Researcher: The target is a polymerase nucleotidyl transferase domain-containing protein from the Bacteroidota/Chlorobiota group, possibly just one domain of it. Its sequence is: MLLVEIAVDITGKIKDFVSELEKQNLHVEQVFLFGSYAKGTFNEWSDIDIAVVSNDFCGIRLFDKEKMIKAIAAIDFSLSPLPFRPEDFDESNLFVKEILETGIRII

The starting design is a 71-residue minibinder: MSEEIIRRAKEVIRRPNIDRKVHMILMLVNYMSPPDALEILEDMLEHVHDEDNRARIRRAYERFREKYAAQ

In silico complex, binder last:
Amino acid sequence: MLLVEIAVDITGKIKDFVSELEKQNLHVEQVFLFGSYAKGTFNEWSDIDIAVVSNDFCGIRLFDKEKMIKAIAAIDFSLSPLPFRPEDFDESNLFVKEILETGIRII
Amino acid sequence: MSEEIIRRAKEVIRRPNIDRKVHMILMLVNYMSPPDALEILEDMLEHVHDEDNRARIRRAYERFREKYAAQ
């Protein structure tokens, strides 16, 4: 499979995942792809790391991850979404700064 | 929870990276009926070898077995 075909497939999965979250009344403000897929260092078993930004997240990671588990199962178990409230998705957090500088914005 | 999601979960359980996904599957089973949850957990116990993960799976298995028996 060509690299461009992989990128289209991954983008499609991410968009389908976001559509699934919207059906569950979780409004998605932004999605950034990061990690191995954003860097081109992925392998067959790599997670699809995405930052998901939503006002509907409460800011407690355990609860916010649970809100997305059914959508992960419906679309692709390789998805690895990391939830952020908008006020937490900002350059003052060094991890978020790296995502903003090196990640790929999908939504 | 559909039969398709159970089938996909069993596929994931057989992957070489299953140890990274155990936590996610343990969250997912909380949204299944006890019989479906037990089916997934039994499959995990057959294929997951990491001792810490196996302990987590066993604890979940016992919890769902008690729920099913109480129904």

What site does it sit on?

Modeller: A helical stretch of the target carries hydrophobic L62, I69, I72 and A73 among charged K65, E66 and K70, and target loops add W45, D47, F77 and S78. The binder meets this surface with its first two helices and the loop between them. All structures and outcomes here are computed predictions, and none is confirmed by experiment.

Researcher: Does P to V at position 16, together with M to H at position 27, damage the interface?

Modeller: Yes, predicted binding suffers badly. In the starting binder, loop residue P16 rests against target W45, and M27 in the second helix lies against target E66. This candidate has no reliable placement on the target, and the effects of the two substitutions cannot be separated.

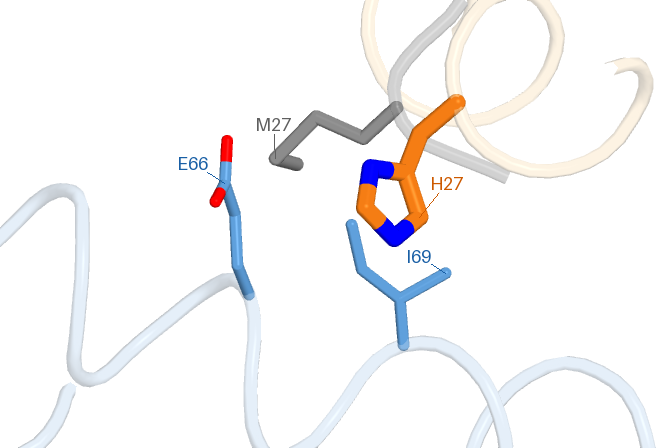
M to H at binder position 27 near target E66 and I69, with the old side chain gray, the new one orange and target residues blue. The close-ups each come from a single predicted structure, whose polar contacts are dashed; the discussion ignores those that don't recur across predictions.

Researcher: Tell me whether M to R at position 24 leaves binding better or worse than in the starting design.

Modeller: Far worse, by prediction. Binder M24 reaches from the second helix to target I69 and F77, and with arginine no dependable bound arrangement emerges. A charged group is probably costly between these hydrophobic side chains.

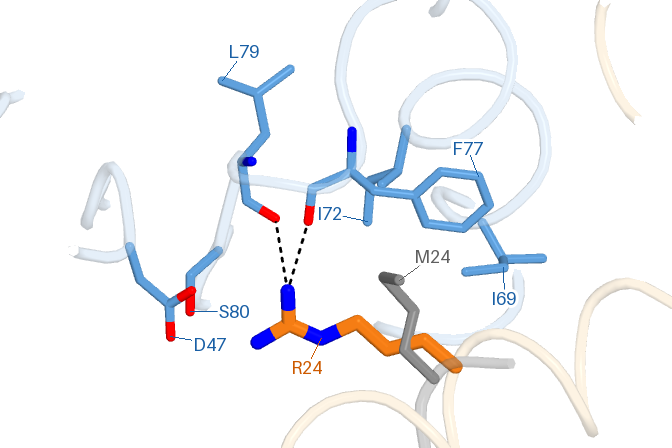
M to R at binder position 24, with target D47, I69, I72 and F77.

Researcher: With R to Q at position 15, does the binder hold the target more tightly or more loosely?

Modeller: More tightly, in the prediction, so this candidate becomes the current lead. Binder R15, in the loop, lies against target W45 and hydrogen bonds to target S78. Glutamine keeps the W45 contact and gives up the bond. That bond appears dispensable, though the contacts don't explain the gain.

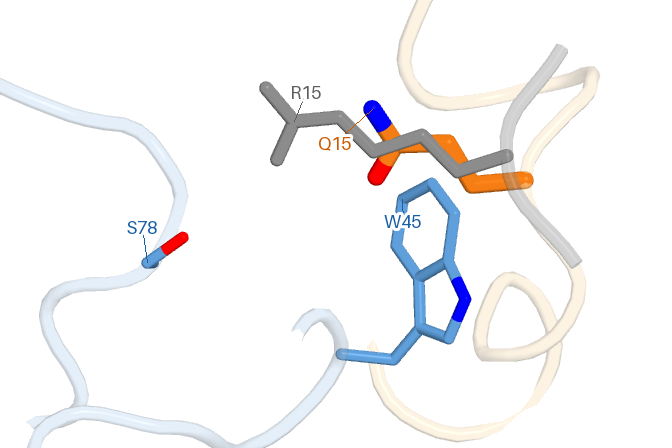
R to Q at binder position 15, with target W45 and S78.

Researcher: On this new lead, does M to R at position 24 compromise recognition of the target?

Modeller: Yes, predicted recognition is compromised. Methionine touches target I69, I72 and F77. Arginine keeps I69, forms a salt bridge with target D47 and hydrogen bonds to the F77 backbone. Meanwhile, binder R20 and K21 lose their bridges to D47, and K21 loses its own bond to F77. Arginine seems to take over its neighbours' partners while sacrificing hydrophobic contact.

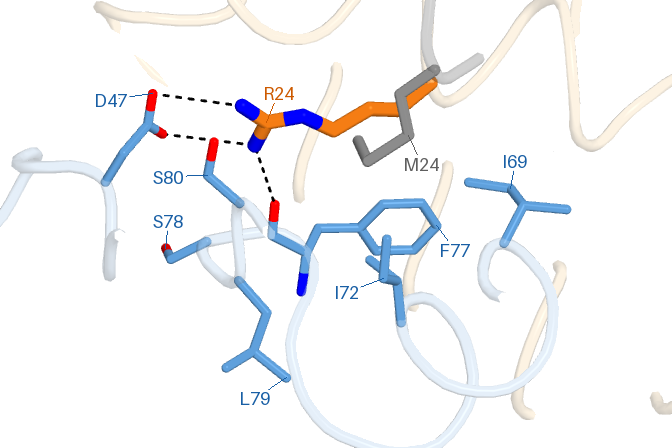
M to R at binder position 24, among target D47, I69, I72 and F77.

Researcher: Does R to Y at position 8 damage the interface?

Modeller: Yes, binding is expected to suffer greatly. From the first helix, binder R8 hydrogen bonds to the backbone of target A73 and leans on target F77. The tyrosine candidate cannot be placed with confidence. A rigid ring may be unable to supply both the reach and the hydrogen bond of arginine.

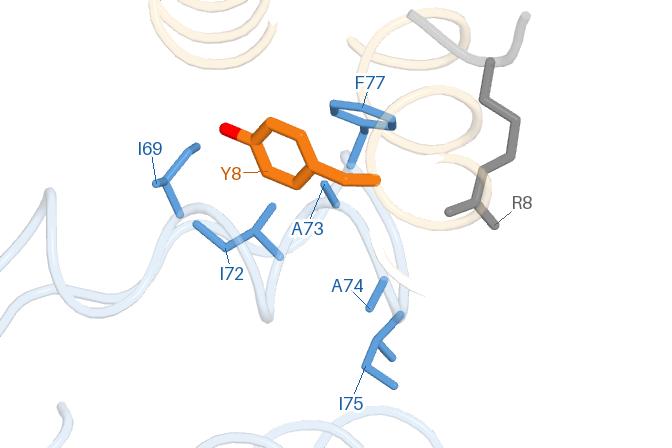
R to Y at binder position 8, overlaid on the earlier design's pose, with target A73, A74 and F77.

Researcher: Is binding better or worse than the current lead's with R to M at position 20?

Modeller: Much worse, as modelled. Binder R20, in the second helix, bonds to the backbone of target W45 and pairs with target D47. Methionine only grazes D47, and binder N17 stops resting against W45. Losing these polar links plausibly loosens the hold on that target loop.

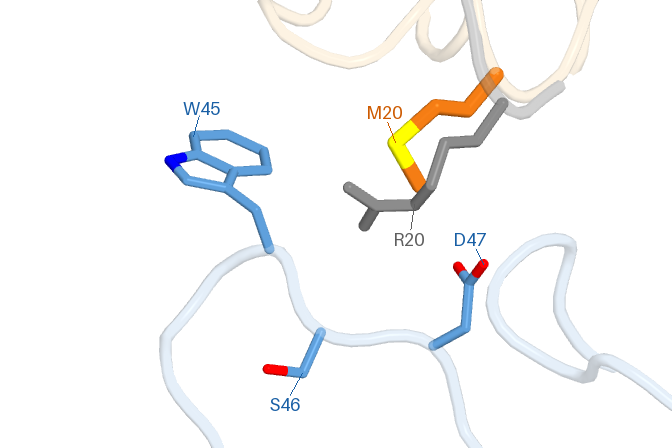
R to M at binder position 20, with target W45, S46 and D47.

Researcher: Does D to G at position 19, with M to R at position 24, make binding tighter or looser?

Modeller: Far looser, the prediction says. Binder position 19, in the second helix, has no lasting target contact as either residue. R24 trades hydrophobic contacts for target D47 and the F77 backbone. Binder K21 loses both those partners, and R20 loses its bond to target W45. New contacts from binder K21 to target S78 and binder I25 to F77 don't compensate. Arginine alone costs less on this lead, so glycine probably adds harm, perhaps by weakening the helix.

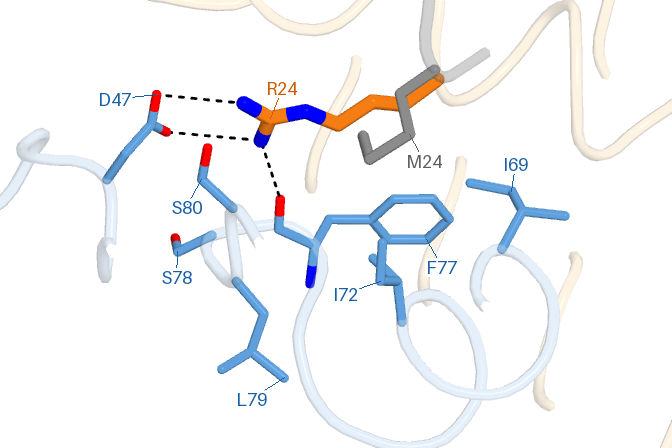
M to R at binder position 24, with target D47, I69, F77 and S78.

Researcher: Does M to E at position 27 compromise recognition?

Modeller: Yes, predicted recognition is severely compromised. In the current lead, binder M27 lies along target K65 and E66. With glutamate, no trustworthy complex emerges. Repulsion from E66 or the loss of a flexible nonpolar chain could be responsible.

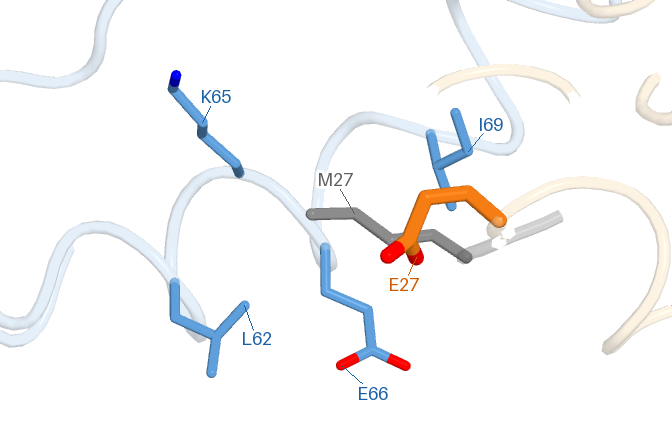
M to E at binder position 27, overlaid on the earlier design's pose, with target L62, K65, E66 and I69.

Researcher: Can you tell me whether L to D at position 28 damages the interface?

Modeller: It does, and computed binding drops sharply. Binder L28, in the second helix, nestles against target I69, A73 and F77. The aspartate candidate has no convincing position on the target, probably because this patch offers a short, charged side chain nothing to replace its surrounding water.

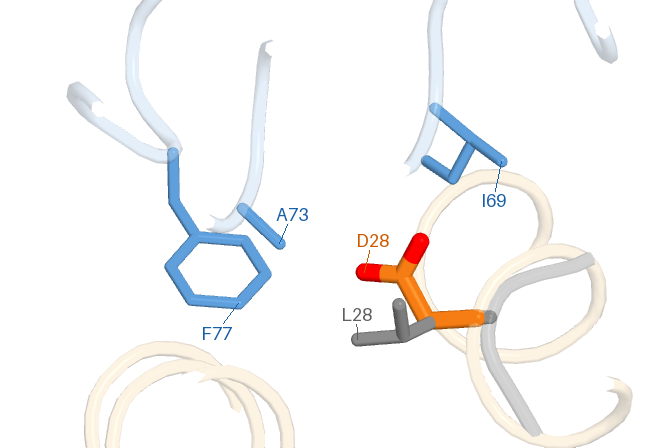
L to D at binder position 28, overlaid on the earlier design's pose, with target I69, A73 and F77.

Researcher: Tell me whether H to E at position 23 leaves binding better or worse.

Modeller: Better, by prediction, and this candidate becomes the current lead, keeping Q15. Binder H23, in the second helix, only brushes target L62, whereas glutamate forms a salt bridge with target K65. The gain likely comes from giving an underused position a complementary charge.

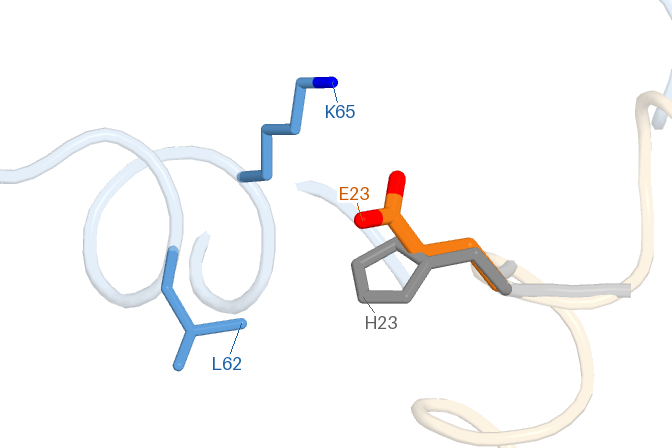
H to E at binder position 23, with target L62 and K65.

Researcher: With binder E23 in place, does M to R at position 24 bind more tightly or more loosely?

Modeller: More loosely, as modelled. Arginine keeps target I69, bridges to target D47 and bonds to the backbone of target F77 and L79, but loses methionine's packing with I72 and F77. Binder K21 again loses its partners. Binder R8 gains a backbone bond to target A74, while binder I5 leaves target A73. The new polar links apparently cannot repay these losses.

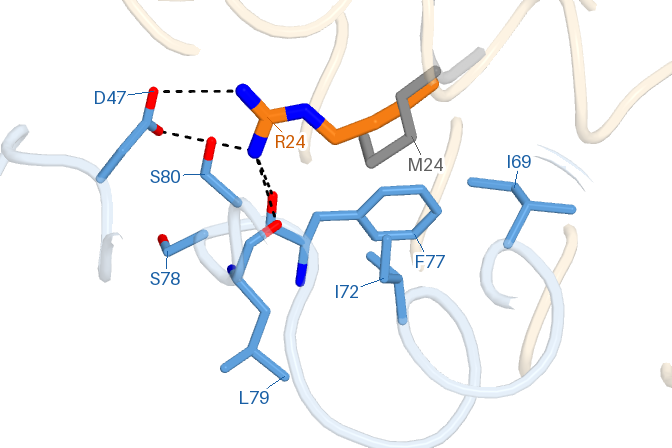
M to R at binder position 24, with target D47, I69, F77 and L79.

Researcher: Do E to G at position 23 and L to A at position 28 together compromise recognition?

Modeller: Yes, predicted recognition falls steeply, and the binder's placement becomes uncertain. The pair removes the charge that meets target K65 and shortens the side chain covering target I69, A73 and F77. Either loss could matter, and their shares are unknown.

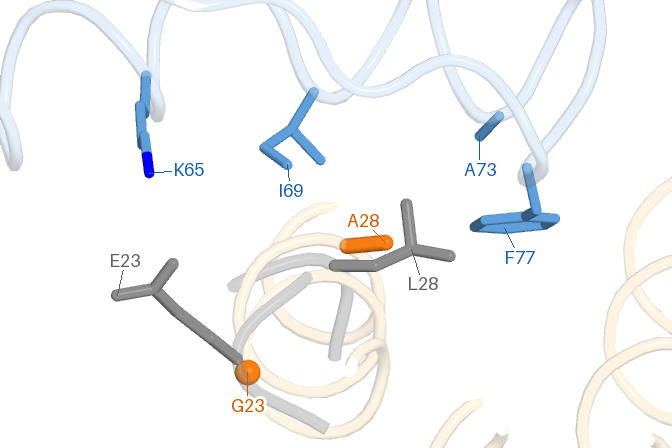
E to G at binder position 23 and L to A at position 28, with target K65, I69, A73 and F77.

Researcher: Does M to H at position 24 damage the interface?

Modeller: Yes, binding is expected to suffer. Histidine touches target I69 but loses I72 and F77, although binder R8 gains a bond to the backbone of target A74. As with arginine, a more polar residue seems to fill this hydrophobic spot less well than methionine.

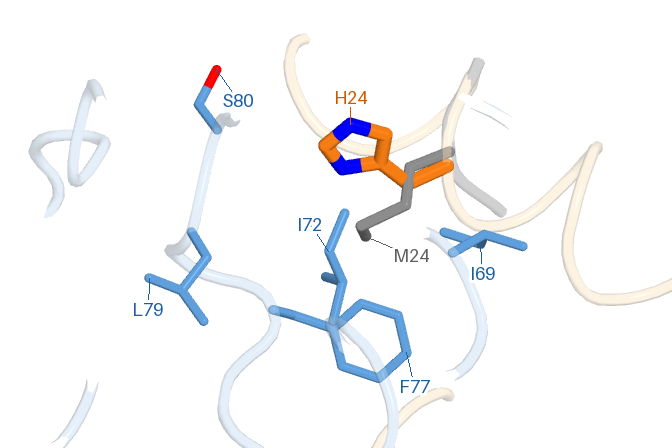
M to H at binder position 24, with target I69, I72 and F77.

Researcher: Is binding better or worse with I to L at position 25 and V to A at position 48?

Modeller: Better, in the prediction, so both join Q15 and E23 in the current lead. Binder position 25 is in the second helix and binder position 48 is in a loop. Neither holds a consistent target contact before or after, so contacts don't explain the gain, and neither substitution can be credited alone.

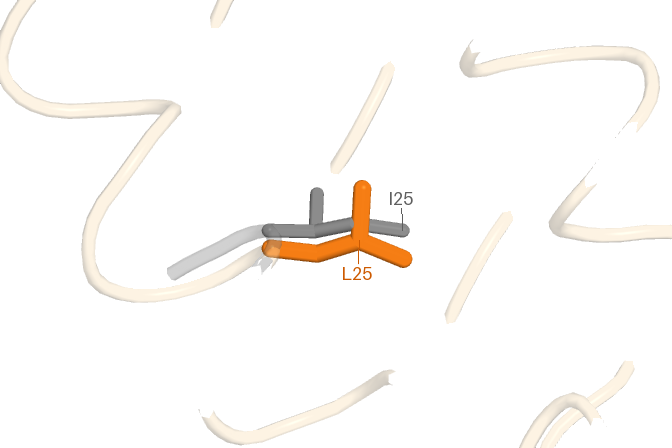
I to L at binder position 25, with no target residue close enough to draw.

Researcher: Does R to L at position 20 give tighter or looser binding than the current lead?

Modeller: Looser, by prediction. In this lead, binder R20 only skims target W45 and D47, and leucine only skims D47. Such faint contacts explain little, though a positive charge near D47 may help even without a stable salt bridge.

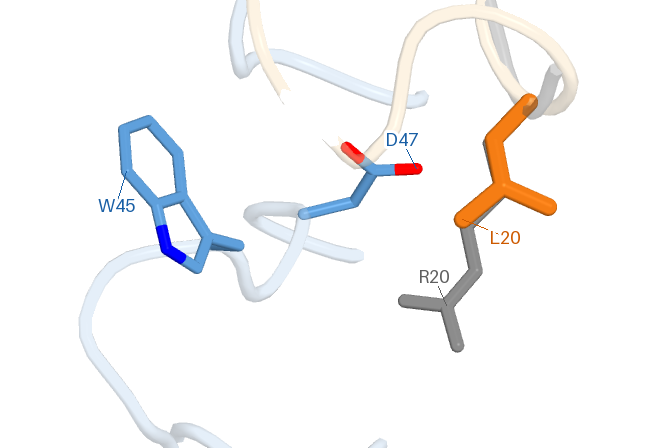
R to L at binder position 20, with target W45 and D47.

Researcher: Does N to S at position 17 compromise recognition?

Modeller: Yes, modelled recognition is heavily compromised. Binder N17, in the loop, both rests against target W45 and hydrogen bonds to its backbone. The serine candidate has no reliable bound structure. Serine can form hydrogen bonds, but may be too short to do both jobs.

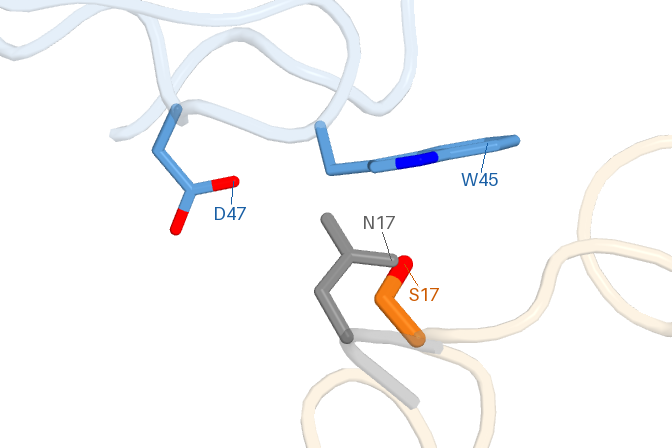
N to S at binder position 17, with target W45 and D47.

Researcher: Does A to V at position 9, with P to V at position 16, damage the interface?

Modeller: Yes, predicted binding suffers greatly. Binder position 9, in the first helix, touches target F77 as either residue, but V16 loses proline's contact with target W45. Binder I5 also leaves target A73, while binder Y31 gains a hydrogen bond to target E66. Losing proline is a plausible cause, but the extra bulk at position 9 could contribute.

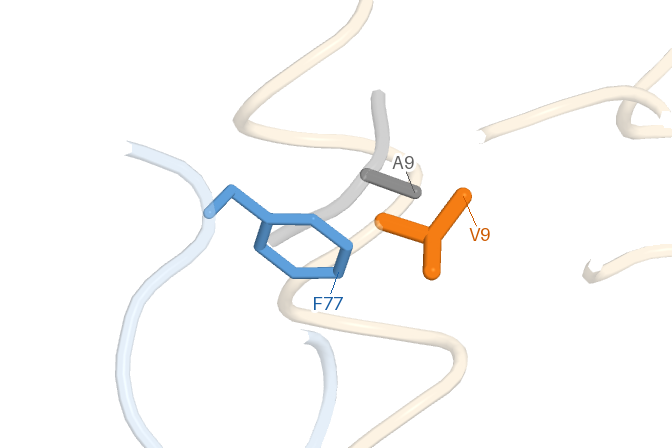
A to V at binder position 9, with target F77.

Researcher: Tell me whether P to M at position 16 leaves binding better or worse.

Modeller: Far worse, as computed. The proline that meets target W45 is gone, and the binder has no well-defined placement. Proline's ring may both fit against tryptophan and hold the loop in shape, which would also agree with both candidates carrying valine here.

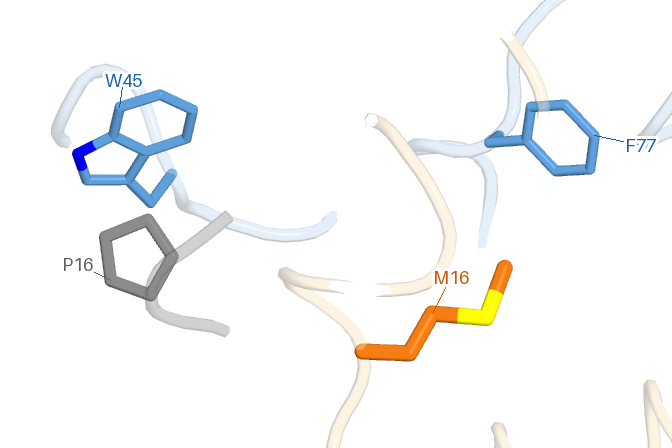
P to M at binder position 16, overlaid on the earlier design's pose, with target W45 and F77.

Researcher: With Q to M at position 15 and R to K at position 20, is binding tighter or looser?

Modeller: Much looser, in the prediction. Binder M15 lies against target W45 as glutamine does, and K20, like arginine, makes only glancing contact with target W45 and D47. The contacts don't account for the drop, and keeping a positive charge at position 20 is not enough to protect this pair.

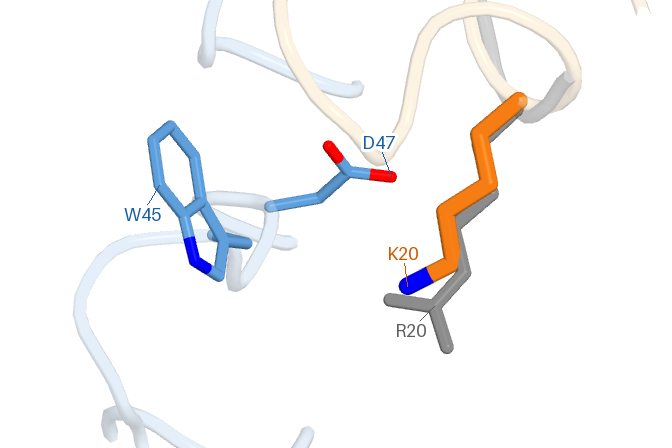
R to K at binder position 20, with target W45 and D47.

Researcher: Which design is best overall?

Modeller: The one combining R to Q at position 15, H to E at position 23, I to L at position 25 and V to A at position 48. It is predicted to bind far better than the start, with a confidently modelled interface. Its sequence is: MSEEIIRRAKEVIRQPNIDRKVEMLLMLVNYMSPPDALEILEDMLEHAHDEDNRARIRRAYERFREKYAAQ

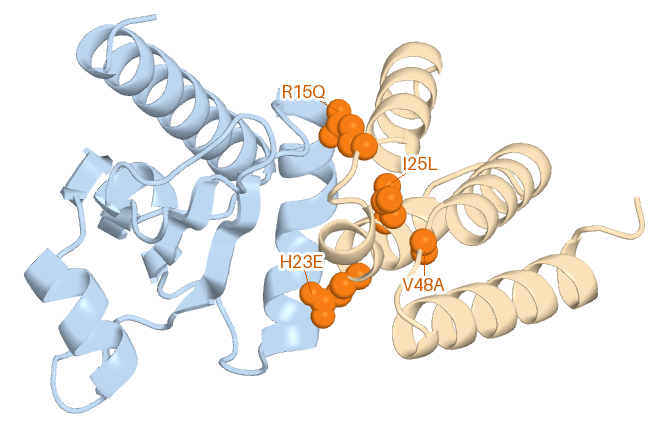
The whole final complex, with the target pale blue, the binder pale orange and side chains that differ from the start as orange spheres.

Researcher: What does this target want from a binder?

Modeller: The predictions favor hydrophobic cover over target I69, A73 and F77, supplied by binder M24 and L28, with I5, A9 and V12 alongside. Binder M27 extends that cover across target L62, K65 and E66, and binder Y31 meets target K70. Binder positions 5, 12 and 31 are never varied, so their preferences remain open.

Around this core, they favor well-placed polar groups: binder R8 bonding to the backbone of target A73, binder K21 reaching target D47 and the F77 backbone, and binder E23 pairing with target K65. Against target W45, they favor a binder loop of Q15, P16 and N17, with R20 kept nearby despite its faint contacts. Binder L25 and A48 are favored as a pair, for reasons the contacts don't show.

They disfavor charged or polar replacements at binder positions 24, 27 and 28, tyrosine at 8, losing proline at 16, serine at 17 and nonpolar residues at 20. They also argue against adding a salt bridge that costs hydrophobic packing and takes a partner from a neighbouring residue.